A binder for this site on a SAM-dependent methyltransferase from Planctomycetia faces a mixed chemical problem. Aromatic rings and aliphatic side chains lie among charged arginines and the polar backbone of a strand, and any polar group that the binder shields from water needs a new partner.

Target sequence: MSRRSKKTSRENRTKESASATKLRIIGGSLGGRQIQYSGDQRTRPMKNRVREAMFNLVGPWVKNTYTIDLFAGTGAVGLESVSRGSIGATLIEKHFPTARIIQDNVRSLSLEDNVDVVSGDAFHWLDHRMVSEFQPPGGIPWSMFFCPPYDFYIERQQEMLRMINTMLGRSPQGSRVIIESDTRFSHDVLPEPELWDVREYAPAVLMVRRFET

Starting minibinder, 65 residues: REELLKDYDEYEFINFLEIYFAENGYLDGGGSVLTVKELEKIFDEMTDEQLKFYLEKYEEYLAAQ

Predicted starting complex, target first:
């Protein structure tokens, strides 16, 4: 019985479905590296143009921060941040099969020691892990990415605002918040609206909170 | 352990474990928010008795689909 082919498959480690597809980290130390995603509509990636624009706005600021990608989807935003110099990340993804794909990408990029992938609802994570147990490297500012489904800013606005305010209140000085939304959401309802740099990349709107370090 | 798992897709069984623990809790009760690594470690460290229990729950889940 020849078993090299059975052993080589390692399907439990990197299960590949018929729908697996790839996208690319754009810049930083991992620029050009490809990552997988399922192609499932709930995990459709942020367009490369929007991710590139986001990191043109915030790329220098993520260096030496700890990244929190609260609605990770494919993980591309959180992984891009690490590629651009963030020291580590927590990526939160509600759909467990999607979270497993993110973890596989973390392994293939050799980031297992720096990146945690959480399977769960970000609002539950906020209430059950963040406020009591979340211990990123001490004294390091956070880079916090809020890239939920755009409808959350409308249909779940109070929950989103509670999360943003809670994360800001718990974050070290110098931390940044980055929001992706569409044009239905106004930054006027955010804390200290005048502190937000708002840029449109239709259909997306990027909002970055400026804060003195 | 290999014998207990041989007729099951381990990838899909681990997906089930996440559903089960989210609904029924793990250690602390209520819905759990685990890292992927934490869930993998729980699966890897299950005893044969635990595996039998959760495989029985998995079969109940599959039958209800």
């Amino acid at each position: 019985m020849s078993r090299r082919s059975k052993k080589t498959s390692r399907e439990n480690r990197t299960k590949e479905s018929a729908s697996a597809t790839k996208l690319r980290i754009i810049g930083g130390s991992l620029g050009g590296r490809q990552i997988q995603y399922s192609g499932d509509q709930r995990t459709r990636p942020m367009k490369n143009r929007v991710r590139e624009a986001m990191f043109n706005l915030v790329g220098p600021w993520v260096k030496n921060t700890y990244t929190i990608d609260l609605f990770a989807g494919t993980g591309a935003v959180g992984l891009e941040s690490v590629s651009r110099g963030s020291i580590g990340a927590t990526l939160i993804e509600k759909h467990f099969p999607t979270a497993r794909i993110i973890q596989d990408n973390v392994r293939s990029l050799s980031l297992e020691d720096n990146v945690d992938v959480v399977s769960g609802d970000a609002f539950h994570w906020l209430d059950h892990r963040m406020v009591s147990e979340f211990q990123p490297p001490g004294g390091i500012p956070w880079s916090m990415f809020f890239c939920p489904p755009y409808d959350f800013y409308i249909e779940r606005q109070q929950e989103m605002l509670r999360m943003i305010n809670t994360m800001l209140g718990r974050s070290p000085q110098g931390s940044r918040v980055i929001i992706e939304s569409d044009t239905r959401f106004s930054h006027d309802v955010l804390p200290e609206p005048e502190l937000w740099d708002v840029r449109e990349y239709a259909p997306a709107v990027l909002m970055v909170r400026r804060f003195e370090t | 352990r290999e014998e207990l798992l041989k007729d099951y897709d381990e990838y899909e069984f681990i997906n089930f474990l996440e559903i089960y623990f989210a609904e029924n809790g793990y250690l602390d009760g209520g819905g759990s928010v685990l890292t992927v690594k934490e869930l993998e470690k729980i699966f890897d460290e299950m005893t044969d008795e635990q595996l039998k229990f959760y495989l029985e729950k998995y079969e109940e889940y599959l039958a209800a689909q």

All structures and binding outcomes described here are computed predictions, not measurements. Each step mutates the template, meaning the best design so far. Residues belong to the binder unless labelled as the target's.

The first step, E10H/K37Q, changes E10 in helix 2, which has no steady target contact, and K37 in helix 3, which hydrogen-bonds to the backbone of target E112. Modelled in complex with the target, the variant is seemingly a weaker binder. No reliable pose emerges, and the two mutations cannot be separated.

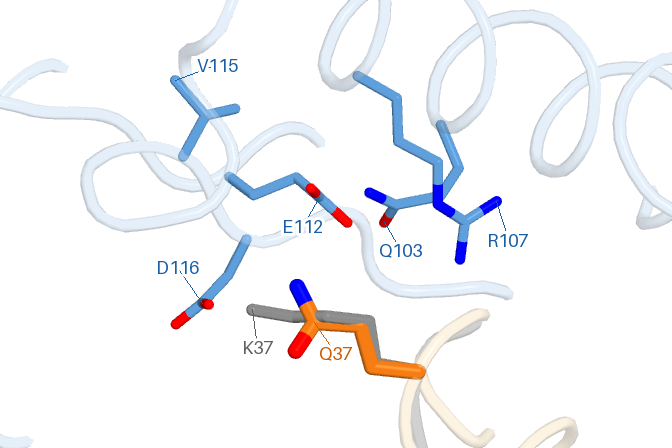
K37Q laid onto the template's pose, with the old side chain gray, the new one orange and target residues, including Q103, R107 and E112, blue. These views use one predicted model apiece and draw its polar contacts as dashes; the text follows the consensus of the predictions, so the two can differ.

I14M alters a helix 2 residue that rests against target F96 and R100. Introducing it gives essentially no shift in predicted binding, so the template stays. Methionine touches the same two residues, which probably makes it an equivalent hydrophobic cover.

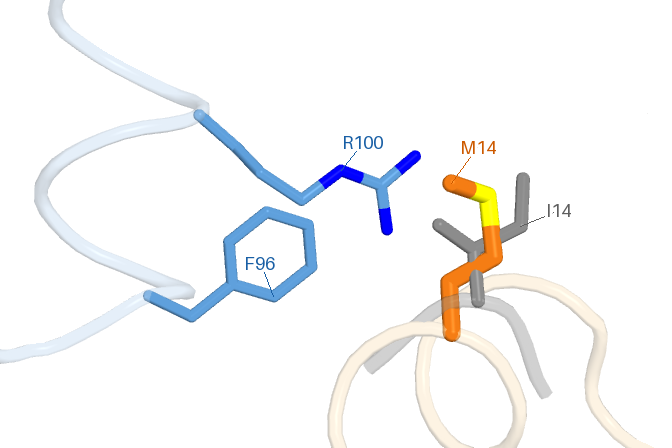
I14M beside target F96 and R100.

I14V/V36M shortens that same side chain and lengthens V36 in helix 3, which sits among target F96, A99, R100, Q103 and V117 and shares a backbone hydrogen bond with V117. Judged against the template, the pair confers diminished predicted binding. The variant cannot be placed with confidence. Methionine may crowd the pocket, although lost packing at position 14 could also contribute.

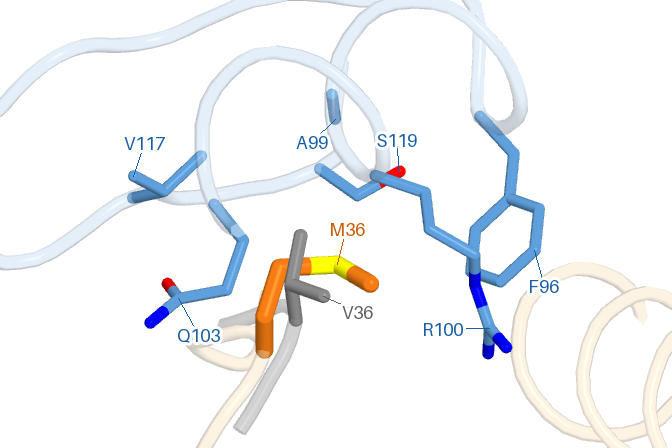
V36M among target F96, A99, R100, Q103 and V117.

E38W replaces a helix 3 glutamate that forms a salt bridge with target R129. The computed interface is likely worse than the template's. The pose shifts and tryptophan finds no steady partner, suggesting that a useful charge pair is lost without compensation.

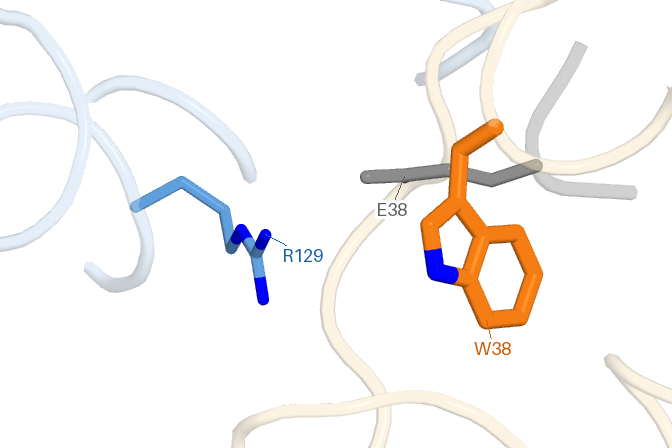
E38W with target R129.

V33Y enlarges a loop residue that lies against target H124 and W125 and hydrogen-bonds through its backbone to target R129. Once it is introduced, the modelled interaction weakens. There is no dependable pose to inspect, but the ring may be too large for valine's space.

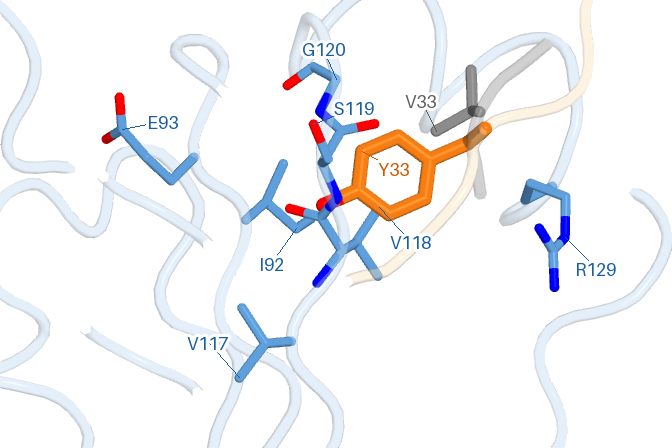
V33Y laid onto the template's pose, near target V118, S119, G120 and R129.

T35W changes a loop threonine in contact with target V117. In the modelled complex, this variant appears to be a far weaker binder. Its placement is uncertain; plausibly, the bulky indole keeps the loop from approaching the target strand.

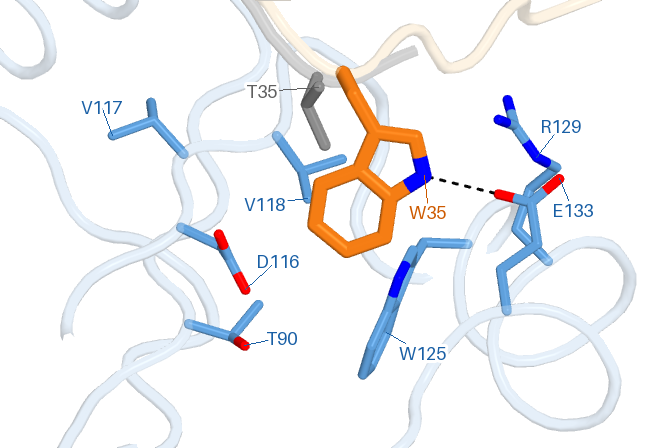
T35W near target V117, V118, W125 and R129.

L34F alters the intervening loop residue, whose backbone hydrogen-bonds to that of target S119. Introducing it improves predicted binding, and the variant becomes the template. The backbone bond persists as the pose shifts. Y11 gains contact with target F96, while target R100 loses its hydrogen bonds to Y11 and N15 and its contact with I14. The new ring has no steady partner, so the contacts do not readily explain the gain.

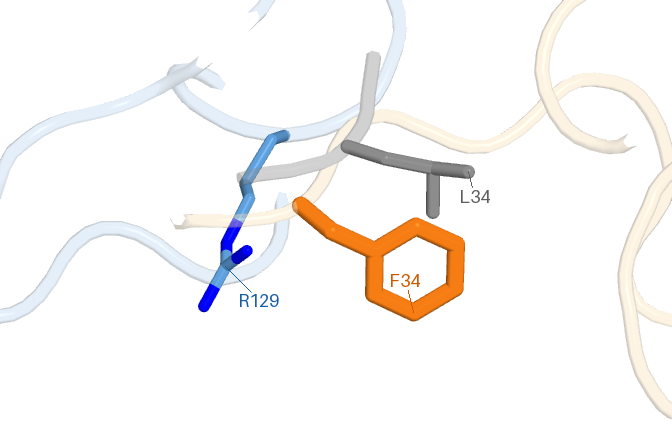
L34F with target R129.

Y11L replaces a helix 2 tyrosine that now touches target R10, F96 and R100. Judged against the template, it confers improved predicted binding and is carried forward with L34F. Leucine lies against target F96, P97 and R100, and in the shifted pose N15 hydrogen-bonds to the backbone of target F96. The smaller aliphatic group may seat helix 2 better, outweighing the polar contacts that K37 and E40 lose.

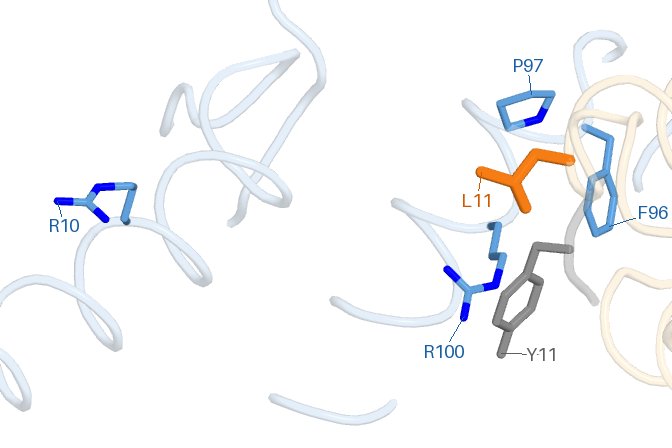
Y11L among target R10, F96, P97 and R100.

V36N puts an amide where valine fills the pocket of target F96, A99, R100, Q103 and V117. The predicted interface is likely far worse than the template's. No trustworthy pose results, but burying a polar group in place of hydrophobic packing is probably costly.

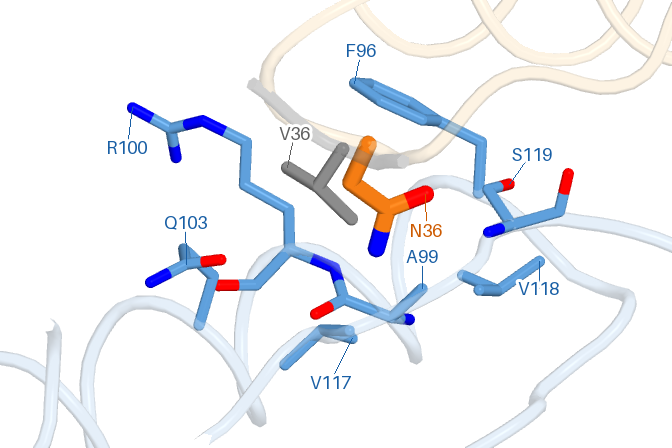
V36N laid onto the template's pose, among target F96, A99, R100, Q103 and V117.

A22M extends a helix 2 alanine that touches target H124. Once it is introduced, the modelled interaction persists about unaltered, and the template keeps alanine. Methionine reaches only the same histidine, so its extra length apparently adds little.

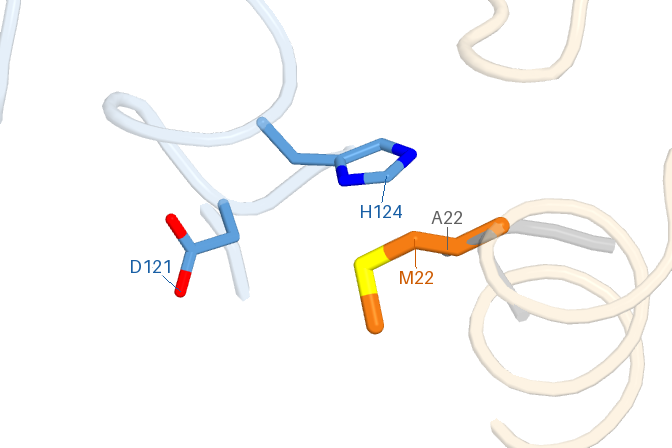
A22M beside target D121 and H124.

A22H/F34Y changes that alanine next to target H124 and adds a hydroxyl to F34, whose backbone pairs with target S119. Modelled with the target, the variant is seemingly a weaker binder. H22 adds a hydrogen bond to target H124 and Y34 keeps the backbone pairing, so the contacts neither explain the decline nor assign it to one mutation.

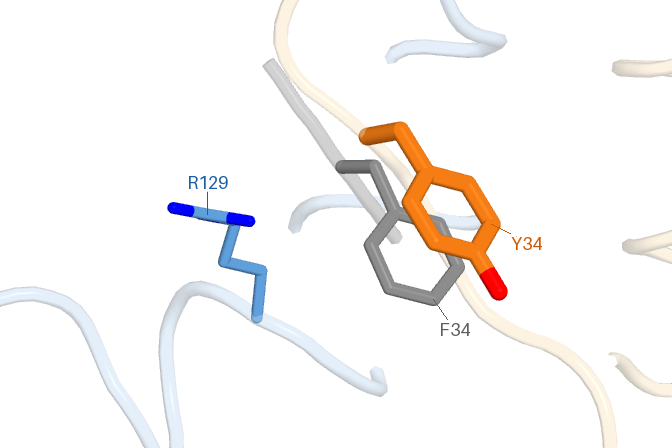
F34Y with target R129.

The next step applies T35W to the current template, where threonine only grazes target V117, V118, S119 and R129. The result is a large decline in predicted binding, again without a reliable pose. Similar outcomes on two templates suggest that there is little room here, however light the threonine's contacts.

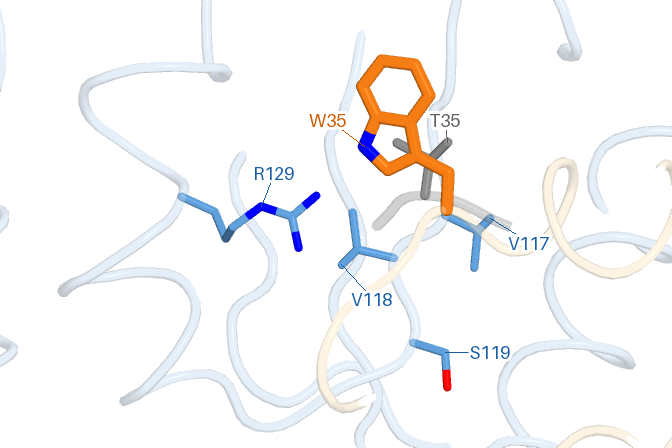
T35W beside target V117, V118, S119 and R129.

L11E/V33E places charges at two hydrophobic contacts: L11 on target F96, P97 and R100, and V33 on target H124, W125 and R129. Relative to the template, the pair confers greatly diminished predicted binding. In a shifted pose, E11 forms a salt bridge with target R13 but leaves target F96 and P97, while E33 gains hydrogen bonds to target S119 and H124. The new bonds probably fail to repay the lost hydrophobic packing and the cost of stripping water from carboxylates, though neither mutation is tested alone.

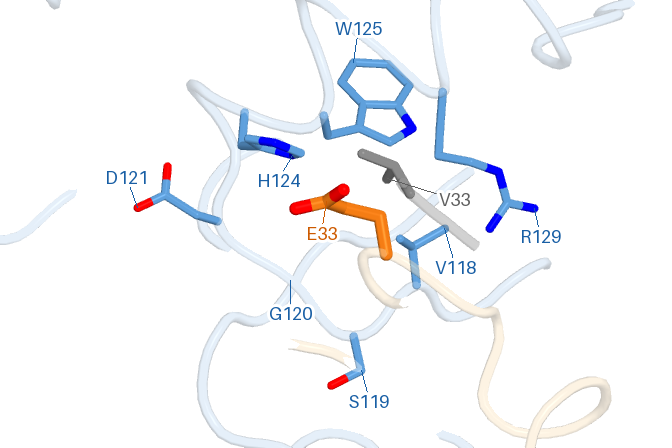
V33E among target S119, H124, W125 and R129.

I14W/A22L enlarges two helix 2 residues, which touch target F96 and H124 respectively. The computed interface is likely far worse than the template's. Both positions keep their partners, but the pose shifts, L11 comes away from target F96 and P97, and N15 no longer packs against target F96. Since position 22 tolerates methionine, tryptophan displacing the helix is the likelier cause, although this is unproven.

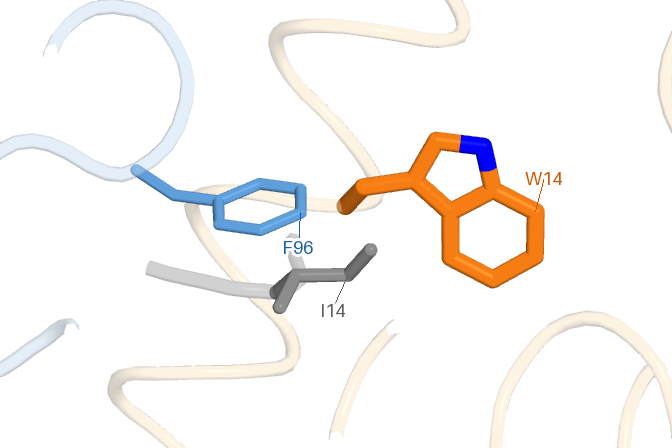
I14W beside target F96.

V36T swaps a methyl for a hydroxyl on the valine enclosed by target F96, A99, R100, Q103 and V117. Once it is introduced, the predicted interaction weakens sharply. Threonine keeps the backbone bond and adds a hydrogen bond to target S119, yet loses contact with target A99 and Q103. Because the shape hardly changes, the pocket appears to need a nonpolar occupant.

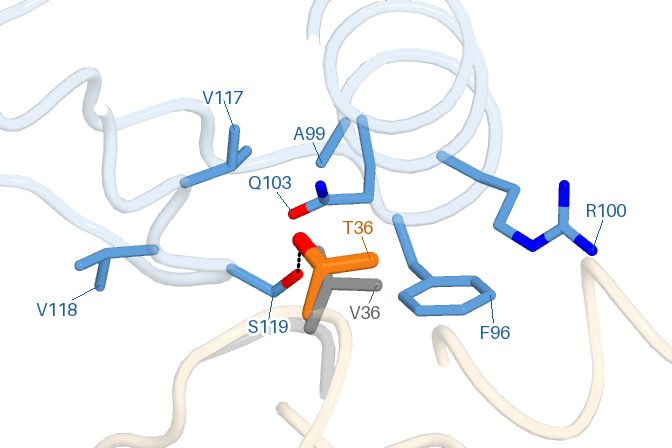
V36T among target F96, A99, R100, Q103, V117 and S119.

I14M/E18Q changes two helix 2 residues: I14, on target F96, and E18, against target S119 and G120. Modelled in complex, the variant is seemingly a stronger binder, and it becomes the template. M14 stays on target F96, while Q18 hydrogen-bonds to the backbone of target K94. An amide can donate a hydrogen bond where a carboxylate cannot, which may explain the gain. However, the neutral result for I14M alone comes from an earlier template, so the credit stays with the pair.

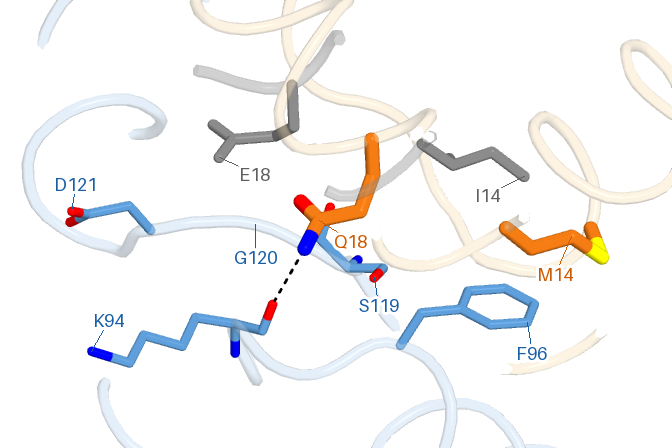
I14M/E18Q with target K94, F96, S119 and G120.

The best design overall carries Y11L/I14M/E18Q/L34F. It is predicted to bind far better than the starting design, and its interface is modelled with confidence.

Final sequence: REELLKDYDELEFMNFLQIYFAENGYLDGGGSVFTVKELEKIFDEMTDEQLKFYLEKYEEYLAAQ

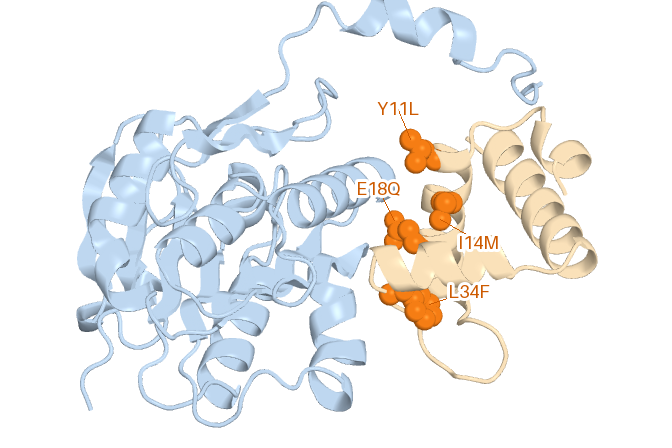
The final complex, with the target pale blue, the binder pale orange and side chains that differ from the start as orange spheres.

The predictions favor a binder that surrounds target F96 with moderately sized nonpolar side chains: leucine at 11, methionine or isoleucine at 14, valine at 36 and the unvaried L39. Position 36 appears especially demanding, since both polar replacements fare far worse. The backbones of residues 34 and 36 pair with target S119 and V117, phenylalanine is preferred to leucine at 34, and a compact valine at 33 covers target H124 and W125.

Around this core, the predictions favor neutral amides at 15 and 18 that bond to the target's backbone, and a glutamate at 38 facing target R129. In the final model, D7 and E40 also pair with target R4 and R100, while position 22 needs no more than alanine. The predictions disfavor polarity at 36 and large aromatic rings at 33, 35 and 38. On the weaker evidence of paired mutations, they also disfavor tryptophan at 14 and carboxylates at 11 and 33. An added hydrogen bond is not expected to help when it costs hydrophobic packing in the core.